User: The target is a bacterial SnoaL-like domain protein: MSQKLQNAQNLYLEGIRDGNIEVVKKYTGERYTQHSTGVEDGPEGFMAFFKGFLERTNSRDIQVIRAIEDGRYVFVHVYQDIDNGTAKWVTTDLFDTDSDDKIVEHWDVIAAYQEPEDTASGNDMILGNFELKDLDKTEENKALIRNLLVEVFQNGHLDALDKYVSSEKYIQHNPHLPDGIEALREFLSSHDLSYDFVFNVIGQGDHVVSYSKATYEGQEMAVFDIFRIENGKIVEQWDNMEPIPPRTEWANTGKF

The starting nanobody, numbered sequentially, is: QVQLVETGGGLVQPGGSLRLSCTASGYAIRFWNMNWVRQAPGKGLEWLSGIGDLMFGTYYVDSVKGRFTISRDNAKNTLYLQMNSLQPDDTAVYFCARAKFQIALGGFYAYWGQGTQVTVSS

Folding the sequences together gives this model.
């Protein structure tokens, strides 16, 4: 486990789960630019926000379920159970780091967790394949995903979906969608969803993560997608999305 | 302009039921975490229940779990609170609120309405 990955995980586990919020100063660099819109920049913004959170909560079960690293970037996929099931959510967090592996910038999306018995597929929103394979195919897989996002999600060419997604296996972790390429095609053809831009794409082996702005039925959304690729085709996907609030509510420069 | 309007309050006997409604304008509630909060006479705000965005999660404070049910009708842009087995200590002004964050635990609200009075007495 790299130092930058340890720093990102420890910010959440020591800082939030264990309530030692001042560790943000240990794990951040000369800056800490925050893109969670309700939280001010810098370690002081982190501490001010989480001081209130810690006062209102009695237990915080925080689990990092998967992580990837791509150069200066670290991504973590996190499950949180607050106050013994009172609130459960999923976070997707992207960190940028400096040459000392200190965190200098953070993007996130937070969504409510749905139990597997309540999902369309029966799959857990977060679990699934964790093992990184095909480390020599990182750039190839990132290129595949960039092409998918532009051709299908930005430009609406649904007839191209078969170029990117396996017809034999497509494991869906979005709680509203069943497994399979045909369920994905039906969803995309029956809903007004368009990706406005792709902000970042990172990858490690057979896993690729994208962070994008989308418009879903008139609502601006921040979206993380996580893809697992086998033999040049997507075979498993997770996502996380939340609405972007109006600019008047932002404590910082916004989700991007 | 965002507006939240609560209705459905009133006087009810102990053990009775009421259904509160909150109609939103200026945004689509289906995308946001929506909440019910109350303020009893001389007390601060108490978070009661929340309903998550597209993910359909519902959340309750322990004191109302099993008695209150939060729901919404996205087509009518309306949030509901069904309140059963009401007791005198449920007497309060009830507000609907959109959370400032997508976290459902309350404490920070961007918008809330004028409130609707619920009085439980014999």
């Amino acid at each position: 486990m790299s130092q930058k990955l340890q720093n990102a995980q420890n910010l959440y586990l020591e800082g939030i789960r264990d309530g030692n919020i001042e560790v943000v100063k240990k794990y951040t660099g000369e800056r800490y630019t925050q893109h969670s819109t309700g939280v001010e920049d810098g370690p002081e913004g982190f501490m001010a926000f989480f001081k209130g959170f810690l006062e209102r909560t009695n237990s915080r079960d925080i689990q990092v379920i998967r992580a990837i690293e791509d150069g200066r970037y670290v991504f973590v996929h996190v499950y949180q159970d607050i106050d013994n099931g009172t609130a459960k959510w999923v976070t997707t967090d992207l960190f940028d780091t400096d040459s000392d592996d200190k965190i200098v910038e953070h993007w996130d999306v937070i969504a409510a967790y749905q139990e597997p018995e309540d999902t369309a597929s029966g799959n857990d929103m977060i679990l699934g394949n964790f093992e990184l394979k095909d480390l020599d195919k990182t750039e190839e897989n990132k290129a595949l995903i960039r092409n998918l996002l532009v051709e299908v999600f930005q430009n609406g060419h649904l007839d191209a979906l078969d170029k990117y997604v396996s017809s034999e296996k497509y494991i869906q972790h979005n709680p509203h969608l069943p497994d399979g390429i045909e369920a994905l095609r039906e969803f995309l053809s029956s809903h007004d969803l368009s990706y406005d831009f792709v902000f970042n794409v990172i990858g490690q082996g057979d896993h690729v993560v994208s962070y994008s702005k989308a418009t879903y039925e008139g609502q601006e959304m921040a979206v993380f997608d996580i893809f697992r690729i086998e033999n040049g085709k997507i075979v498993e996907q997770w996502d996380n999305m939340e609405p972007i609030p109006p600019r008047t509510e932002w404590a910082n420069t916004g989700k991007f | 302009q965002v507006q939240l309007v609560e209705t459905g309050g009133g006087l009810v006997q102990p053990g009775g039921s009421l259904r509160l409604s909150c109609t939103a304008s200026g945004y689509a509630i289906r995308f946001w975490n929506m909440n019910w909060v109350r303020q009893a006479p001389g007390k601060g705000l108490e978070w009661l229940s929340g309903i998550g965005d597209l993910m359909f999660g519902t959340y309750y404070v322990d004191s109302v779990k099993g008695r209150f049910t939060i729901s919404r009708d996205n087509a009518k842009n309306t949030l509901y609170l069904q309140m059963n087995s009401l007791q005198p200590d449920d007497t309060a002004v009830y507000f609907c609120a959109r959370a400032k964050f997508q976290i459902a635990l309350g404490g920070f609200y961007a918008y809330w309405g004028q409130g609707t009075q619920v009085t439980v007495s014999s």

Expert: All structures and outcomes here are computed predictions, unconfirmed by experiment.

User: How does Phe31→Ile + Met55→Tyr in the nanobody affect the bound state?

Expert: It is predicted to be destabilised, so the starting design remains the baseline. Phe31 in CDR1 rests against target Tyr216, Gln219 and Pro243, while the backbone of Met55 in CDR2 hydrogen-bonds to target Gln114. The variant cannot be placed reliably, leaving the cause unclear.

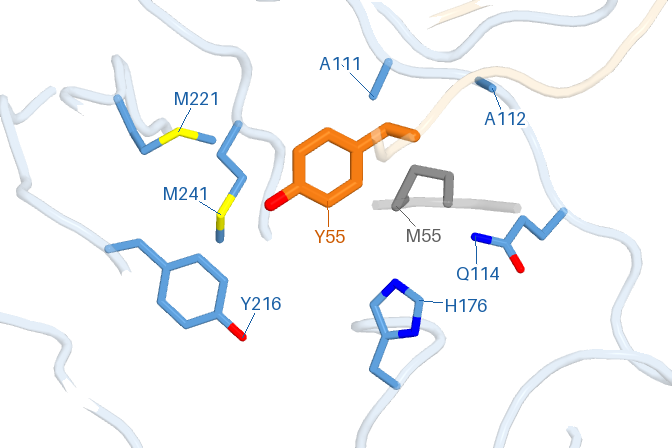
Met55→Tyr near target Gln114 and His176, with the old side chain gray, the new one orange and target residues blue. Each close-up shows one of several predicted models, with close polar atoms joined by dashes; the text counts only contacts that most of the models share.

User: Does Gly57→Val + Gly106→Asp gain or lose affinity?

Expert: It gains predicted affinity and becomes the baseline. Both glycines only graze the target. Val57 in CDR2 now sits against target Ala112 and Gln114, and the backbone of Asp106 in CDR3 hydrogen-bonds to target Arg56. Either addition could outweigh binder Leu105 losing target Ile82.

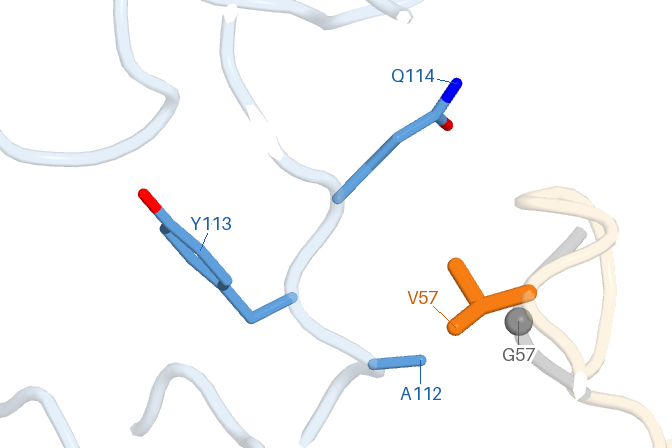
Gly57→Val beside target Ala112, Tyr113 and Gln114.

User: Characterise the binding outcome of Val57→Leu + Tyr59→Ser.

Expert: Modelled binding is impaired, and the baseline stands. Tyr59 in CDR2 lies against target Thr86 and Ala87 and hydrogen-bonds to the backbone of target Lys88; serine seems too short to reach that strand. Leu57 trades target Ala112 for Asp118, so either substitution could be responsible.

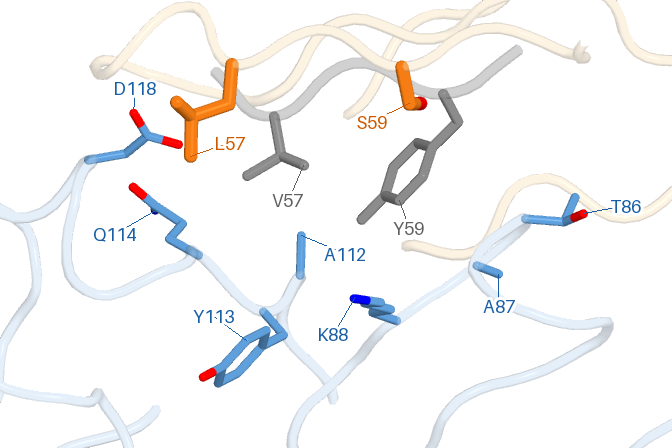
Val57→Leu + Tyr59→Ser with target Thr86, Ala87, Lys88, Ala112, Gln114 and Asp118.

User: Is Phe101→Thr + Ala104→Pro a poorer binder than the baseline?

Expert: No, it is predicted to bind better, and both CDR3 substitutions are kept. Thr101 retains target Phe49 but gives up Gly38 and Val39. Pro104 settles against target Ala87 and Trp89, which alanine hardly reaches. Its ring adds nonpolar surface and may stiffen the loop, though this round cannot apportion the credit.

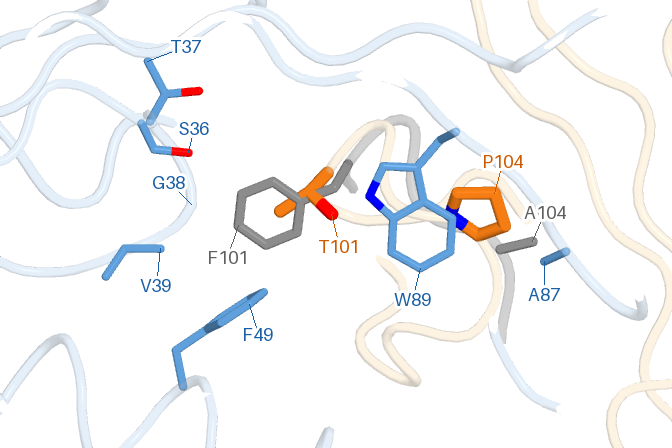
Phe101→Thr + Ala104→Pro with target Gly38, Val39, Phe49, Ala87 and Trp89.

User: Gain, loss or no change from Phe31→Tyr + Gly107→Tyr?

Expert: A large predicted loss, so neither is kept. In the baseline, Phe31 touches target Gln219 and Pro243, and Gly107 in CDR3 skims target Arg56. The added hydroxyl or the new ring might crowd the interface, but the variant has no dependable pose to show this.

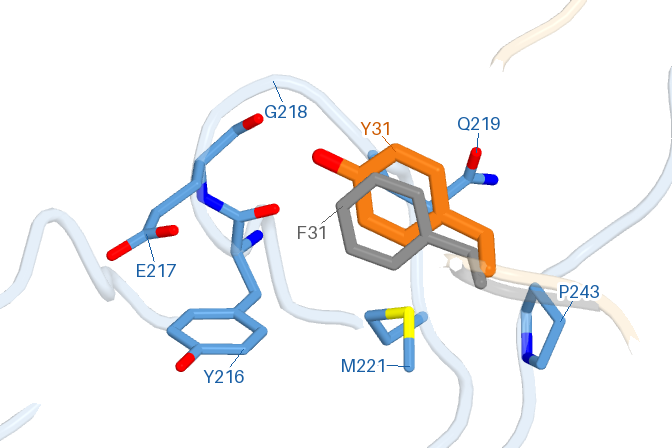
Phe31→Tyr, overlaid on the earlier design's pose, near target Tyr216, Gln219 and Pro243.

User: What does Phe31→Ala + Ala110→Ser do to the bound state?

Expert: It is strongly destabilised in the prediction, and the pair is dropped. Ala31 still meets target Gln219 and Pro243, and CDR3 position 110 only brushes target Glu249 either way. However, binder Arg30 loses its salt bridge to target Glu217, perhaps because the neighbouring ring helps position it.

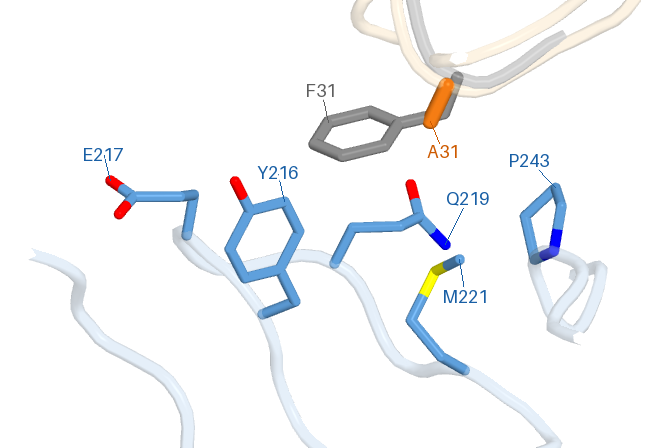
Phe31→Ala near target Glu217, Gln219 and Pro243.

User: Does affinity rise or fall with Val57→Met + Leu105→Trp?

Expert: Predicted affinity falls sharply, so the baseline stays. Met57 keeps target Gln114 but loses Ala112. In CDR3, Leu105 touches target Ala87 and makes a backbone hydrogen bond to target Arg56. Tryptophan also reaches target Thr57, Ile82 and Trp89, but lacks that bond. Its bulk may displace the loop, though its effect is not isolated.

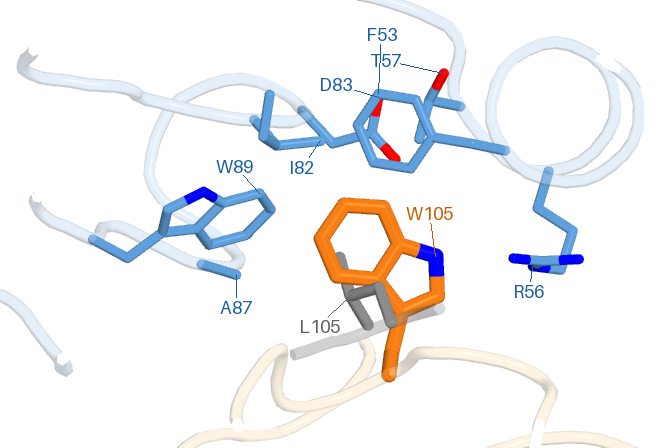
Leu105→Trp among target Arg56, Thr57, Ile82, Ala87 and Trp89.

User: How does binding fare with Gln102→Leu?

Expert: It is predicted to be impaired, so glutamine stays. Gln102 in CDR3 spans target Ile110, Glu242 and Pro243, whereas leucine holds only Ile110. A polar amide probably suits this partly charged patch better than a branched hydrocarbon.

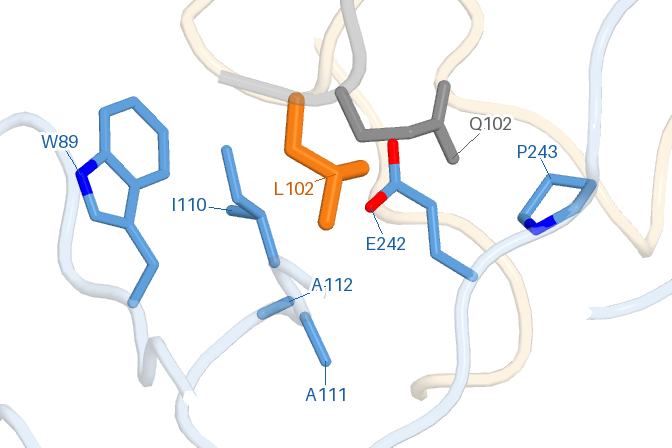
Gln102→Leu beside target Ile110, Glu242 and Pro243.

User: Does Gly107→Leu make a poorer binder?

Expert: No, a roughly equivalent one in the prediction, and glycine is retained. Leucine leans on target Arg56 more fully, while binder Asp106 exchanges its backbone hydrogen bond to that arginine for a salt bridge. Binder Tyr59 also regains its bond to target Lys88. The gains and the loss may offset each other.

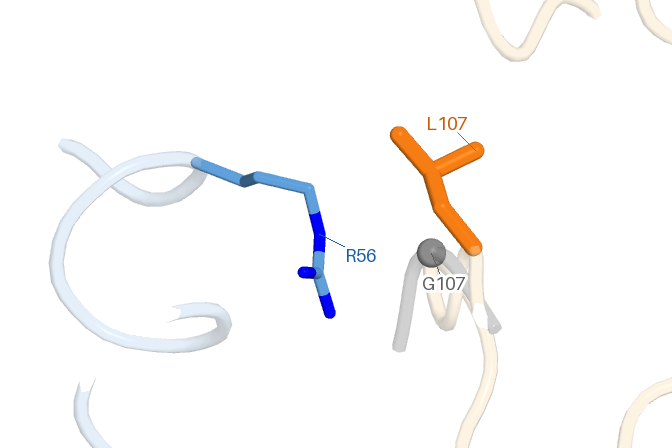
Gly107→Leu next to target Arg56.

User: Gain, loss or no change from Arg98→Leu?

Expert: A large computed loss, so arginine stays. Arg98 in CDR3 forms a salt bridge with target Glu249, which uncharged leucine cannot make. That pairing may be an anchor, although the variant's placement is too uncertain to inspect.

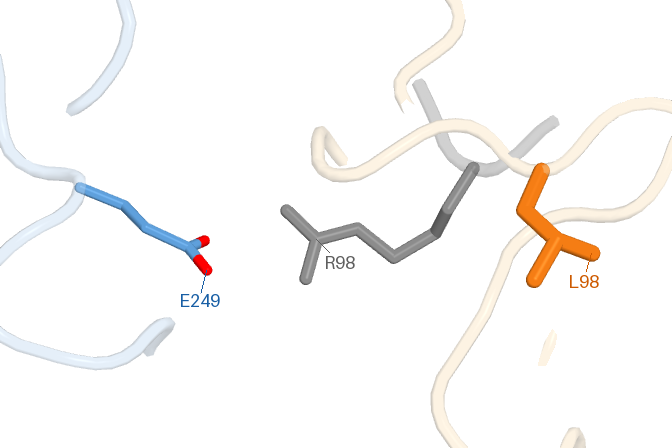
Arg98→Leu next to target Glu249.

User: How does the bound state respond to Gly52→Ala?

Expert: It is predicted to be stabilised, and Ala52 joins the baseline. Glycine at this CDR2 position has no consistent target contact, and alanine just brushes target Ala112. That explains little; the methyl group may also restrain the loop.

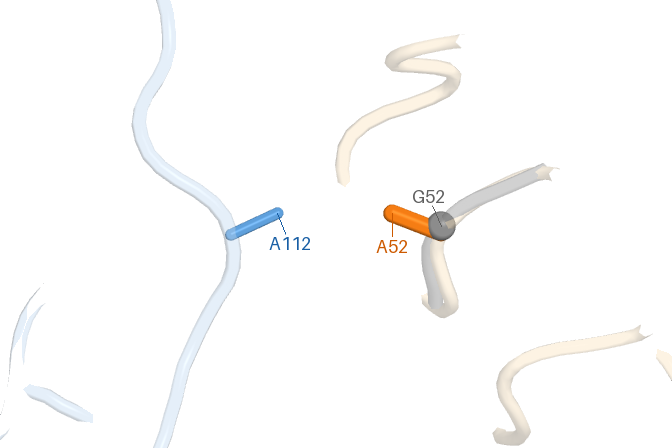
Gly52→Ala near target Ala112.

User: Does Tyr59→Asp + Gln102→Tyr lose or gain affinity?

Expert: It loses considerable predicted affinity and is set aside. Asp59 lacks tyrosine's hydrogen bond to the target Lys88 backbone and scarcely meets that strand. Tyr102 only grazes target Trp89, Ile110 and Glu242, where glutamine fits against Ile110, Glu242 and Pro243. Binder Leu105 also loses its backbone bond to target Arg56, so several losses probably combine.

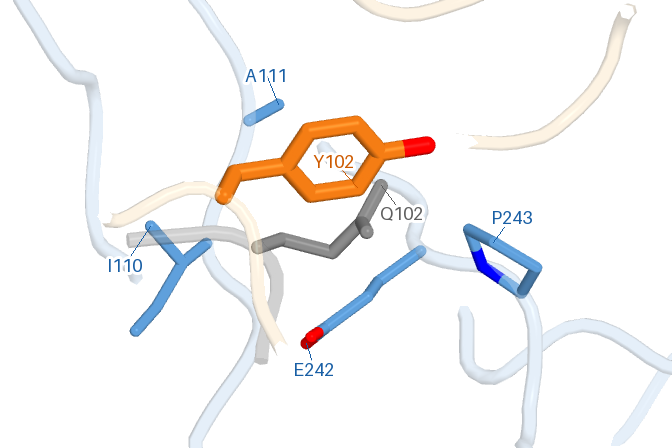
Gln102→Tyr beside target Ile110, Glu242 and Pro243.

User: Characterise the binding outcome of Phe31→Val.

Expert: Modelled binding is greatly impaired, so phenylalanine stays. Valine keeps target Gln219 but loses Tyr216, and binder Arg30 swaps its salt bridge with target Glu217 for a hydrogen bond to that residue's backbone. This round isolates position 31 and suggests that a short aliphatic side chain cannot replace the ring.

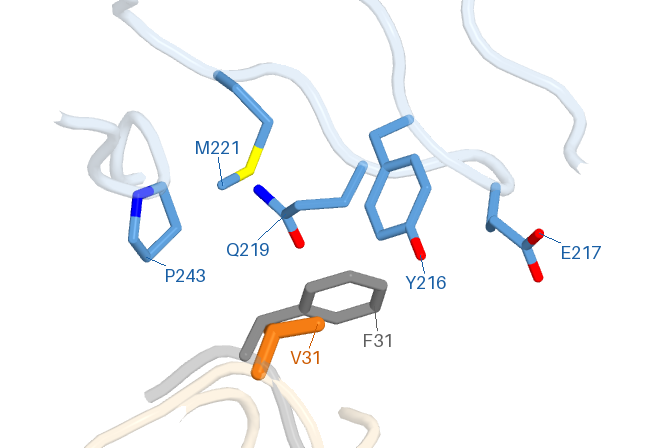
Phe31→Val near target Tyr216, Glu217 and Gln219.

User: Is Phe56→Asp a poorer binder than the baseline?

Expert: No, it is expected to bind better and is carried forward. Neither residue at this CDR2 position makes a lasting target contact, so the effect looks indirect. Binder Asp53 now nestles against target Ala112 and hydrogen-bonds to its backbone, and binder Phe31 regains target Pro243. Replacing an idle ring with a small charged group may let the loop sit better.

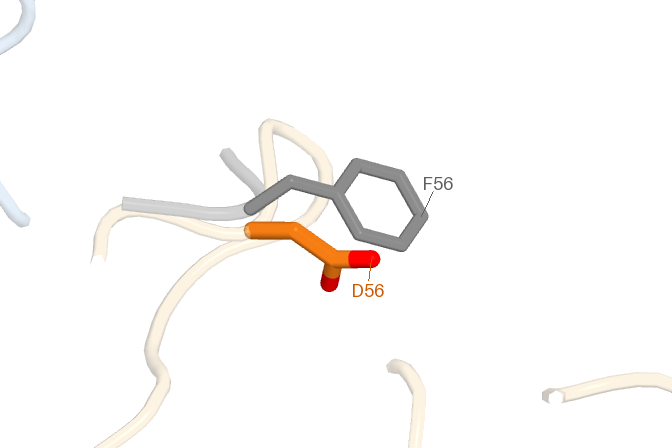
Phe56→Asp, with no target residue near enough to draw.

User: Gain, loss or no change from Phe108→Arg?

Expert: A predicted gain, and it is kept. Arg108 in CDR3 preserves the contact with target Phe49 and adds a hydrogen bond to the target Gly38 backbone, plausibly because its long stem packs while its tip donates the bond. Binder Thr101 shifts from target Phe49 to Gly38, while binder Phe31 and Gln102 lose target Pro243 and Ile110, respectively.

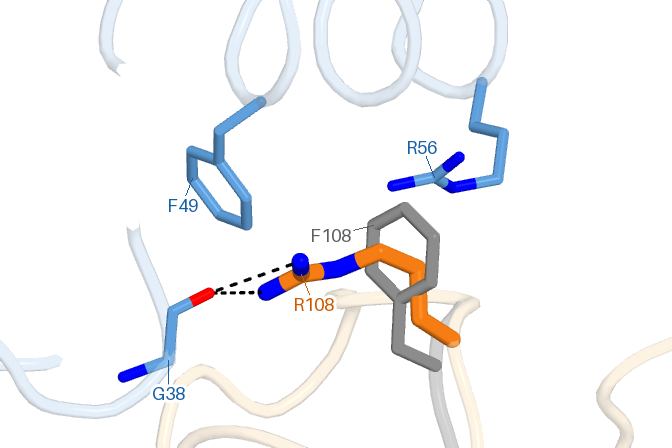
Phe108→Arg with target Gly38, Phe49 and Arg56.

User: Which design ranks best overall?

Expert: The one carrying Gly52→Ala + Phe56→Asp + Gly57→Val + Phe101→Thr + Ala104→Pro + Gly106→Asp + Phe108→Arg. It is predicted to bind far better than the start, with a confidently modelled interface.

Its sequence is: QVQLVETGGGLVQPGGSLRLSCTASGYAIRFWNMNWVRQAPGKGLEWLSGIADLMDVTYYVDSVKGRFTISRDNAKNTLYLQMNSLQPDDTAVYFCARAKTQIPLDGRYAYWGQGTQVTVSS

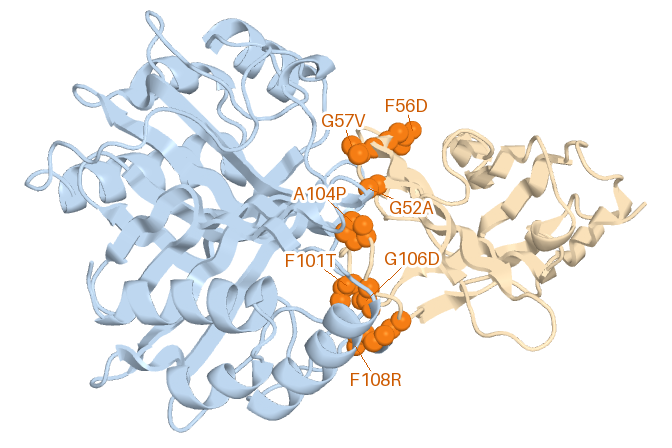
The whole final complex, with the target pale blue, the binder pale orange and side chains that differ from the start as orange spheres.

User: What does this target want from a binder?

Expert: The predictions favor arginines at binder positions 30 and 98, pairing with target Glu217 and Glu249, and phenylalanine at 31 against target Tyr216 and Gln219. They favor tyrosine at 59 to reach the target Lys88 backbone, glutamine at 102 beside target Glu242, and arginine at 108 by target Gly38 and Phe49. Binder Trp32, Ile103 and Tyr111 also line the interface, but are never varied.

In CDR2, the predictions prefer alanine at 52 and aspartate at 56, perhaps for loop shape. Compact, nonpolar Val57 and Pro104, along with polar Thr101 and Asp106, are supported only by paired substitutions.

The predictions argue against leucine at 98 or 102 and against shrinking Phe31. Less certainly, they disfavor short polar residues at 59 and extra bulk at 57, 102 or 105. Touching more target residues does not by itself improve predicted binding.